A nanobody against a Dermanyssoidea CSN8/PSMD8/EIF3K domain

The target is a CSN8/PSMD8/EIF3K domain-containing protein from Dermanyssoidea mites, possibly just one domain of it.

Target sequence: MMLPTETAEEIRAKYTEMQIELENLEIERGAADEVPADSVTSELYLQLMAIYLIQNDLPNAKFVWKRAPDNIRKSASLSGMHRVFLALWSRDFPATYTALNGTNWTPSVQPLIADLRSLTVLRARSLLSNSYADVSQEDFCLLMGVPMSTEGVAEACAELGWTLNGGRVIPAKPAPPTEQPLMSEAHLAKLAEFISFLEC

Starting nanobody (VHH): QVQLQESGGGLVQAGGSLRLSCAASGSISSLGRHGWYRQAPGKQRELVAVIIGEIEIYADSVKGRFTISRDNAKNTVYLQMDSLRPEDTAVYYCNAKRSEGTKEDYWGQGTQVTVSS

Predicted complex (target, then binder):
Amino acid sequence: MMLPTETAEEIRAKYTEMQIELENLEIERGAADEVPADSVTSELYLQLMAIYLIQNDLPNAKFVWKRAPDNIRKSASLSGMHRVFLALWSRDFPATYTALNGTNWTPSVQPLIADLRSLTVLRARSLLSNSYADVSQEDFCLLMGVPMSTEGVAEACAELGWTLNGGRVIPAKPAPPTEQPLMSEAHLAKLAEFISFLEC
Amino acid sequence: QVQLQESGGGLVQAGGSLRLSCAASGSISSLGRHGWYRQAPGKQRELVAVIIGEIEIYADSVKGRFTISRDNAKNTVYLQMDSLRPEDTAVYYCNAKRSEGTKEDYWGQGTQVTVSS
Repeated sequence: MMLPTETAEEIRAKYTEMQIELENLEIERGAADEVPADSVTSELYLQLMAIYLIQNDLPNAKFVWKRAPDNIRKSASLSGMHRVFLALWSRDFPATYTALNGTNWTPSVQPLIADLRSLTVLRARSLLSNSYADVSQEDFCLLMGVPMSTEGVAEACAELGWTLNGGRVIPAKPAPPTEQPLMSEAHLAKLAEFISFLEC
Repeated sequence: QVQLQESGGGLVQAGGSLRLSCAASGSISSLGRHGWYRQAPGKQRELVAVIIGEIEIYADSVKGRFTISRDNAKNTVYLQMDSLRPEDTAVYYCNAKRSEGTKEDYWGQGTQVTVSS
């Protein structure tokens, strides 16, 4: 089972400095009179788009894709990253896992893709534990990106400390400092606000 | 203040290899970006390779032949150059950039690489 061992904060912190340096490199190359559509530009945009997705900065990820030269935008790598962006934009967990698995990623971005998958799993885990009393085994697999097998689900639940009972997955409730409001209108309003920001 | 010094240049026959080293006078772990640039006679300085965290980016002309790496314990950045060609002949410069504060840009004085046919 490939459950993340890092927190979302730990994962994102790895990329803050890299994001700044990649942005600076783009600016420096654009200050020259012409910046050709070469391998440096291709790799720069691929890395930068992946990092923006890791940082949950969907608007900037969209802008990278929009400003990329046509040949780079149509490349297998950046086309694949765009499909990941679209899946994240729509908050479609199965589509996100499909997009992450659907491209033969170069070694240079494979660590970033692994971190994107981890962040997606962490988001699904948080959603399930905070918003559901229980969920079908099928829905658990779709949201968590786990293969549909009883052994796989049982292993994942054991690792999470969640219960598998009669084809239902029962999340262990996090030990929050306060339980108020528990899936109240305030929680739903925060979730809706967050979703609206991502769609912008 | 960081000072950079390149070494490892020299004369080599085509098809040969060289490893350039860039020693830093301060900790390189505090620098956000390290790179190698080169300038051939009569040409503008061009990017050869840059390393940002674990990300390595290479110019088309050297991709697959050159490898940039960093050893924080030795305060050194390397450029492994394999399958060298006469067109790789240039002065090679080490560069580092601080990502915080003043965004200072540090350059070495250069090391000559000459590839004979």

The site is mostly helical. On the target it includes an acidic stretch (E17, E21, E23, E28), nonpolar residues such as M18, L22, V40 and L112, and the polar S39 and Q47. Numbering is sequential along each chain, with no antibody scheme. All structures, and the effect of every substitution, are computed predictions rather than measurements.

At the start, the binder's CDR2 residues I52, I55 and I57 lie against target M18, E21, L22, V40, E43 and Q47. Binder R33 and K97 form salt bridges with target E28, while S99 and D60 hydrogen bond to target E17 and S39, respectively. Substitutions are always in the binder, and each mutant is compared with the reference, the best design so far.

With I55→L in CDR2, computed binding goes up. Leucine keeps the contacts with target M18 and Q47 and also reaches L112. Nearby, binder I57 gains target L44 and Q47, and the binder's E56 backbone hydrogen bonds to Q47. Moving the side chain's branch one carbon outward probably lets the loop sit more snugly. This mutant becomes the reference.

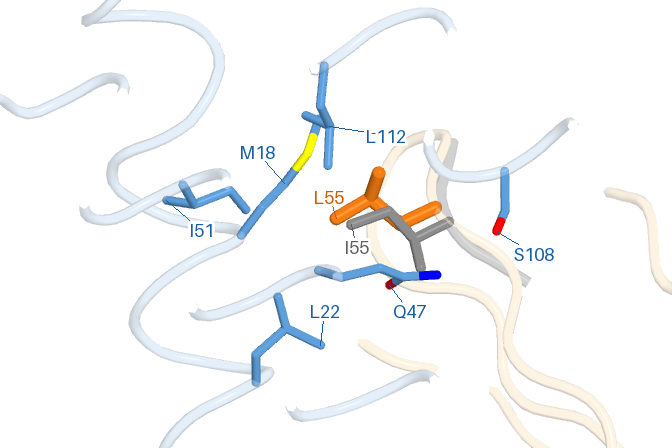
I55→L near target M18, Q47 and L112, with the old side chain gray, the new one orange and target residues blue. Each close-up shows one of several predicted models, with close polar atoms joined by dashes; the text goes by what most predictions agree on, which may be fewer bonds.

The CDR3 pair E100→G and G101→Y comes out ahead in the prediction. Neither original residue has a steady target contact. Now the G100 backbone hydrogen bonds to target E21 and N24, and Y101 rests against target I20. Removing a carboxylate near an acidic helix could help, as could the ring, but their contributions cannot be separated. Both are carried forward.

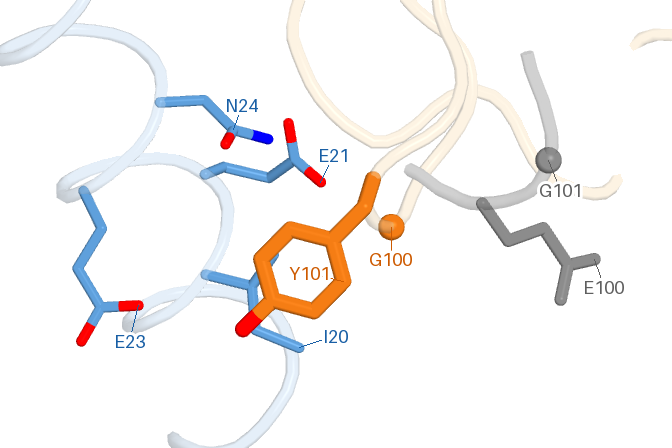
E100→G and G101→Y beside target I20, E21, E23 and N24.

For L55→G, predicted binding is much weaker. Glycine loses target L112 and only grazes M18, Q47 and S108, presumably leaving a gap. The binder's Y58 and D60 also lose their backbone hydrogen bonds to target S39, and D60 sits near the like charge of target D38. A new salt bridge from binder R33 to target E21 does not compensate.

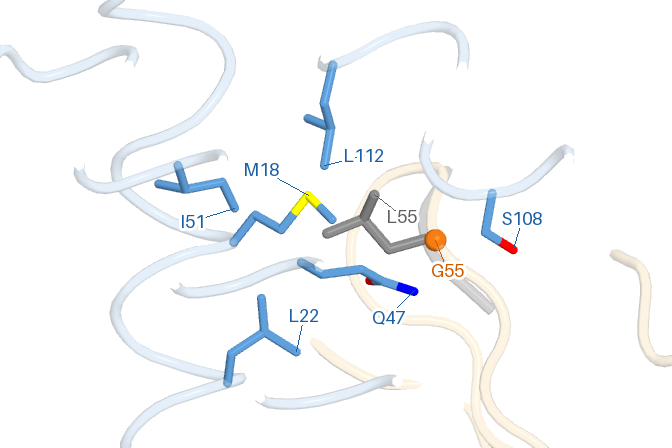
L55→G among target M18, L22, Q47 and L112.

E54→I, also in CDR2, is expected to enhance affinity. The glutamate hardly meets target M18, whereas isoleucine lies against both M18 and P111. Binder L55 adds target L22, although framework L47 leaves target V40. A hydrocarbon side chain likely suits this nonpolar patch better than a charge that prefers water. I54 joins the reference.

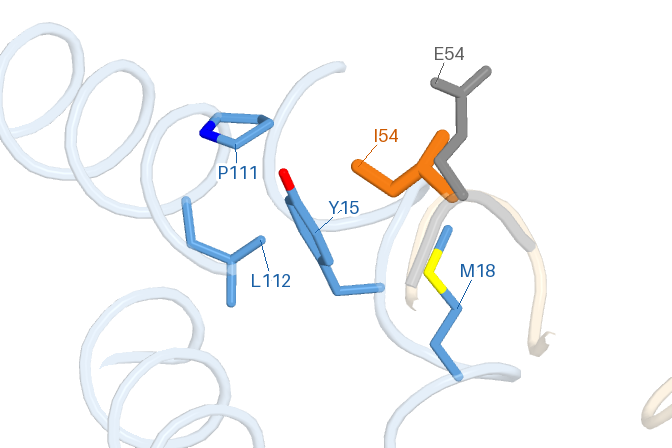
E54→I next to target M18 and P111.

K97→R in CDR3 leaves computed binding about level. In the reference, the lysine makes only glancing contact with target E28. Arginine forms a salt bridge there and touches target N24, but binder D105 also comes close to E28, and that repulsion may offset the gain. K97 stays.

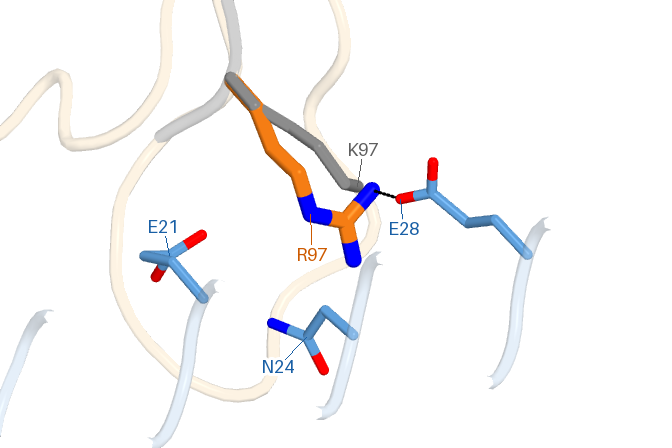
K97→R near target N24 and E28.

L55→F comes out behind in the prediction. The ring retains all of leucine's partners and adds target I51, but its neighbours lose ground: binder I54 leaves target M18, I57 leaves L44, and the E56 backbone no longer bonds to Q47. The bulkier residue seems to displace the loop around it.

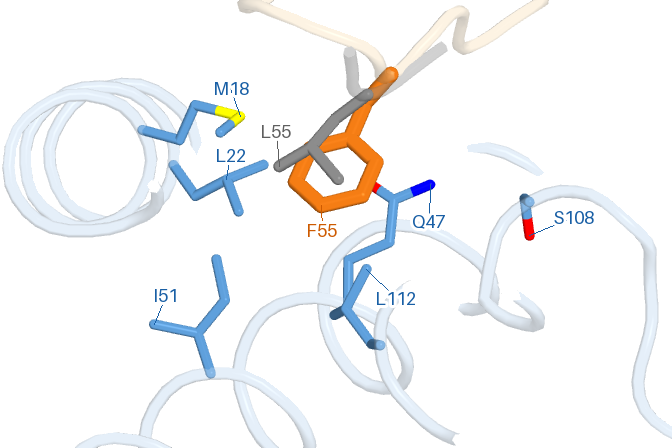
L55→F among target M18, L22, Q47, I51 and L112.

With L55→H, computed binding goes down sharply. Histidine still meets target M18 and Q47 but loses L22 and L112. Binder I54 separates from M18 and P111, and the E56 backbone bond to Q47 disappears. A flat, polar ring is probably a poor match for this largely nonpolar pocket.

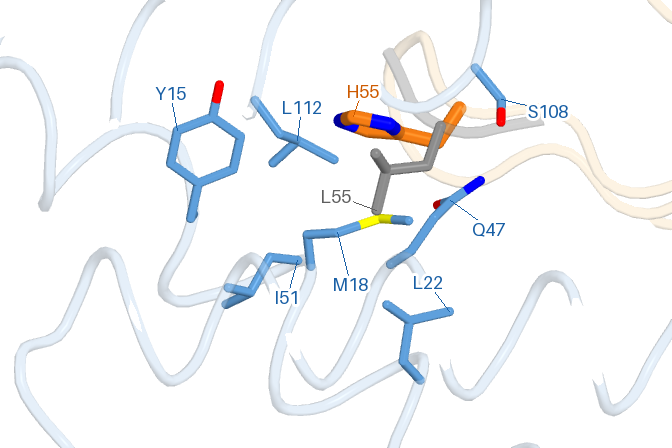
L55→H among target M18, L22, Q47 and L112.

I57→T in CDR2 is expected to reduce affinity greatly. Threonine stays against target V40 and E43 and hydrogen bonds to Q47, but gives up the close packing with L44 and Q47. The backbone bonds from binder E56 to target Q47, and from Y58 and D60 to target S39, are lost too. Isoleucine's larger nonpolar surface apparently seats this stretch in a way the new hydrogen bond cannot.

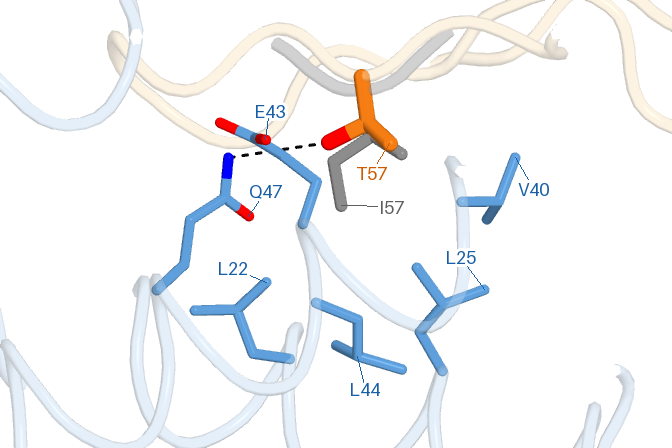
I57→T beside target V40, E43, L44 and Q47.

Y101→D makes little difference to predicted binding. Aspartate drops target I20 and only brushes N24, while the binder's G100 loses its backbone bond to N24. New contacts from binder T102, R33 and L47 to target N24, L25 and V40, respectively, may compensate. The tyrosine looks dispensable, though it remains in the reference.

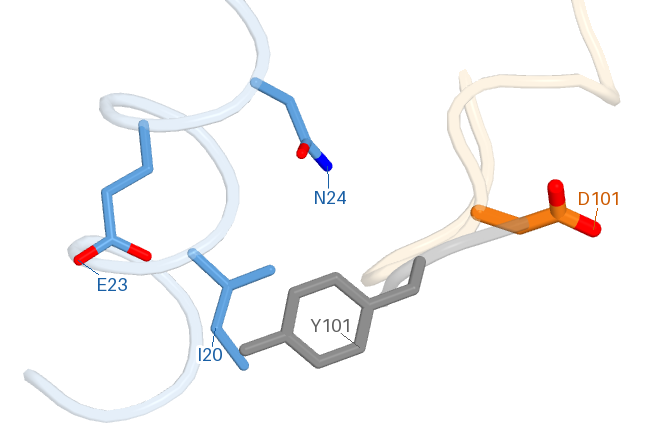
Y101→D near target I20 and N24.

Together, E56→K and G100→L come out even in the prediction. Position 56 keeps its bond to target Q47, which uses the backbone and so can survive a charge reversal. L100 trades glycine's backbone bonds for contact with target E17 and I20, as binder Y101 leaves I20 and R33 gains a salt bridge with target E21. These exchanges may simply balance, and neither substitution is kept.

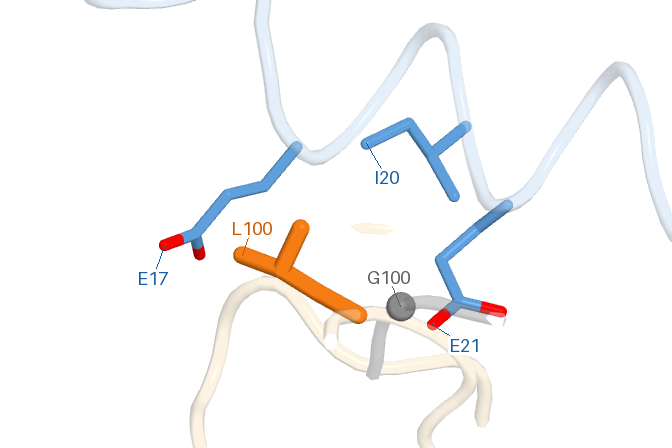
G100→L beside target E17, I20 and E21.

For S99→V in CDR3, computed binding holds roughly steady. Valine stays against target E17 but cannot make serine's hydrogen bond to it. That bond may be worth little, since water competes for the same groups. S99 is retained.

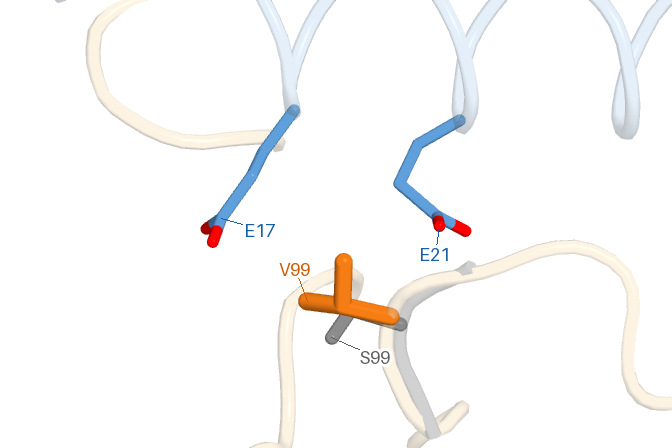
S99→V near target E17 and E21.

Y101→R is not expected to shift affinity appreciably. Arginine preserves the contact with target I20 and adds a salt bridge with E23. With aromatic, acidic and basic residues all performing alike, this position appears permissive. The reference is unchanged.

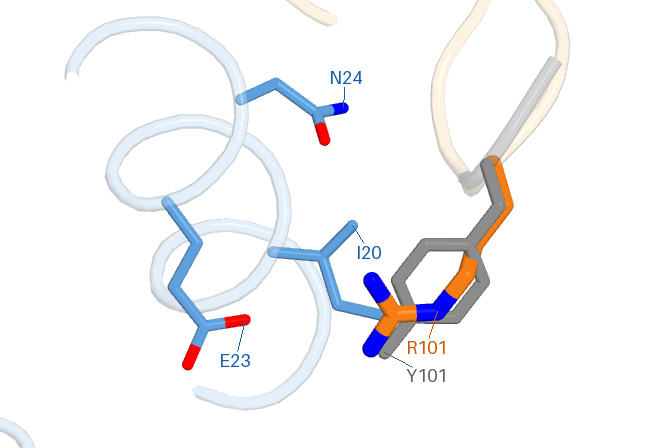
Y101→R beside target I20 and E23.

With R33→K in CDR1, predicted binding is about the same. Lysine maintains the salt bridge with target E28, suggesting that either positive side chain serves. New hydrogen bonds from binder Y37 to E28 and from Y101 to target E23 bring no evident benefit. R33 stays.

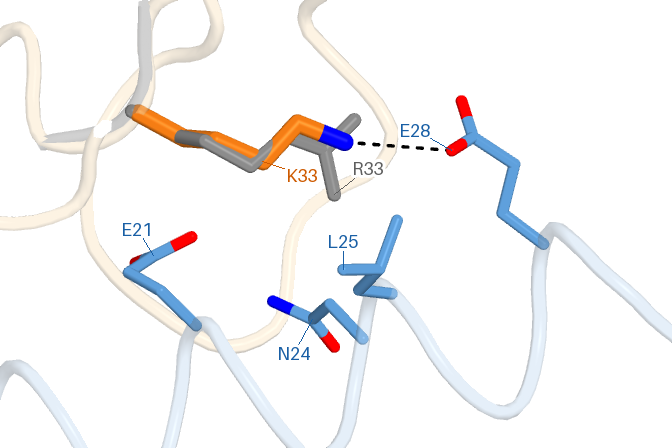
R33→K near target L25 and E28.

The pair I54→M and G100→R ties with the reference in the prediction. Methionine keeps target M18 and exchanges P111 for Y15, while arginine swaps glycine's backbone bonds for contact with target I20. The binder's Y58 and D60 lose their backbone bonds to target S39 and L55 leaves L22, but R33 and S99 gain contacts with target E21. Opposing effects could be hidden here, and neither substitution is adopted.

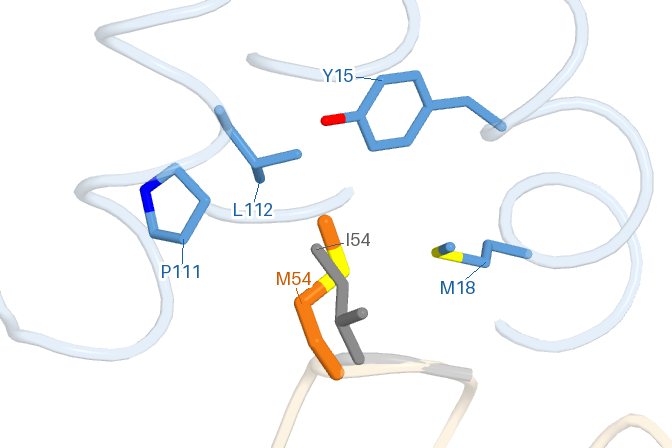
I54→M near target Y15, M18 and P111.

Combining G32→S in CDR1 with L55→M puts the mutant far behind in the prediction. Where glycine only skims target E17 and E21, serine hydrogen bonds to both. Methionine reaches target I51 but loses L112, binder I57 leaves target Q47, and the backbone bonds to target S39 vanish. The earlier sensitivity of position 55 makes methionine a suspect, but neither substitution is tested alone.

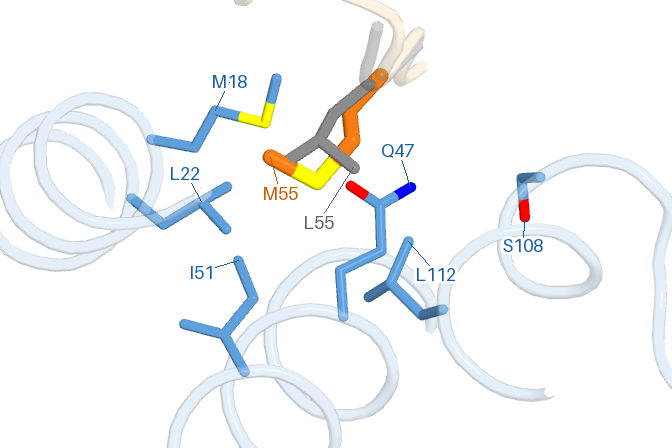
L55→M among target M18, L22, Q47, I51 and L112.

E56→S leaves computed binding essentially where it was. The backbone bond to target Q47 persists, again suggesting that this side chain matters little. Binder I54 loses target P111 while L47 regains target V40, and the substitution is not kept.

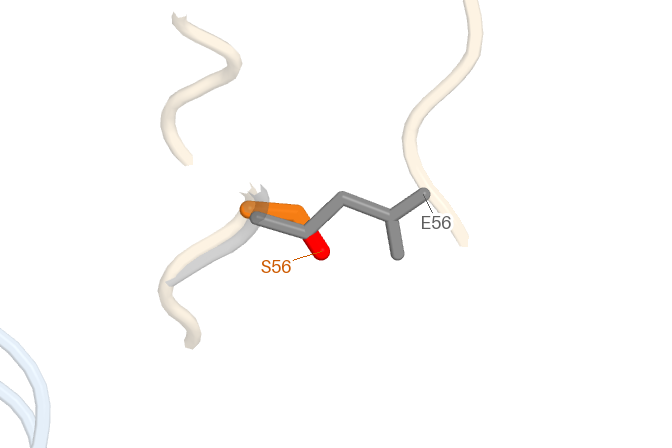
E56→S, with no target residue close enough to be drawn.

The best design is the reference carrying E54→I, I55→L, E100→G and G101→Y. Its predicted binding is much stronger than that of the starting nanobody, and its interface is modelled with confidence.

Final sequence: QVQLQESGGGLVQAGGSLRLSCAASGSISSLGRHGWYRQAPGKQRELVAVIIGILEIYADSVKGRFTISRDNAKNTVYLQMDSLRPEDTAVYYCNAKRSGYTKEDYWGQGTQVTVSS

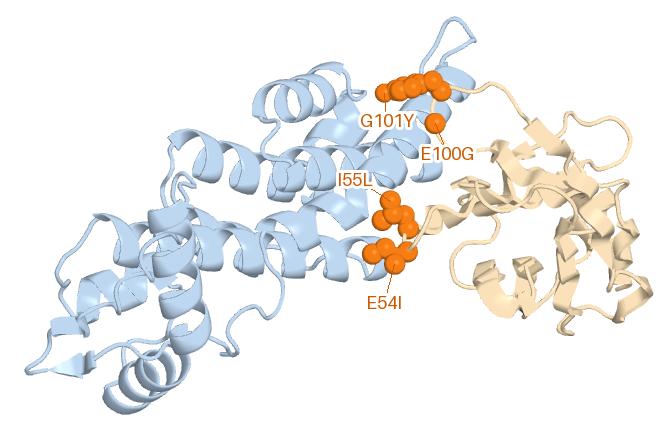
The whole final complex, with the target pale blue, the binder pale orange and the side chains that differ from the start as orange spheres.

The predictions favor a binder anchored by nonpolar CDR2 side chains. Leucine is the best residue tried at 55, fitting among target M18, L22, Q47 and L112. Position 57 favors isoleucine against target V40, E43, L44 and Q47, and position 54 favors a hydrophobic residue by target M18 and P111. Binder I52, never varied, also covers M18 and L22. Backbone hydrogen bonds from 56 to target Q47 and from 58 and 60 to target S39 accompany this fit, and every mutant that falls behind loses some of them.

Along the target's acidic stretch, the predictions allow more freedom. Either arginine or lysine at 33 pairs with target E28, and positions 97, 99 and 101 tolerate the replacements tried, as does 56 in CDR2. Position 100 fares well without its glutamate, though that change is never isolated. Extra salt bridges in this region bring no clear computed gain. What the predictions disfavor is disturbing the CDR2 core with glycine, a ring or possibly methionine at 55, a smaller polar residue at 57, or glutamate at 54.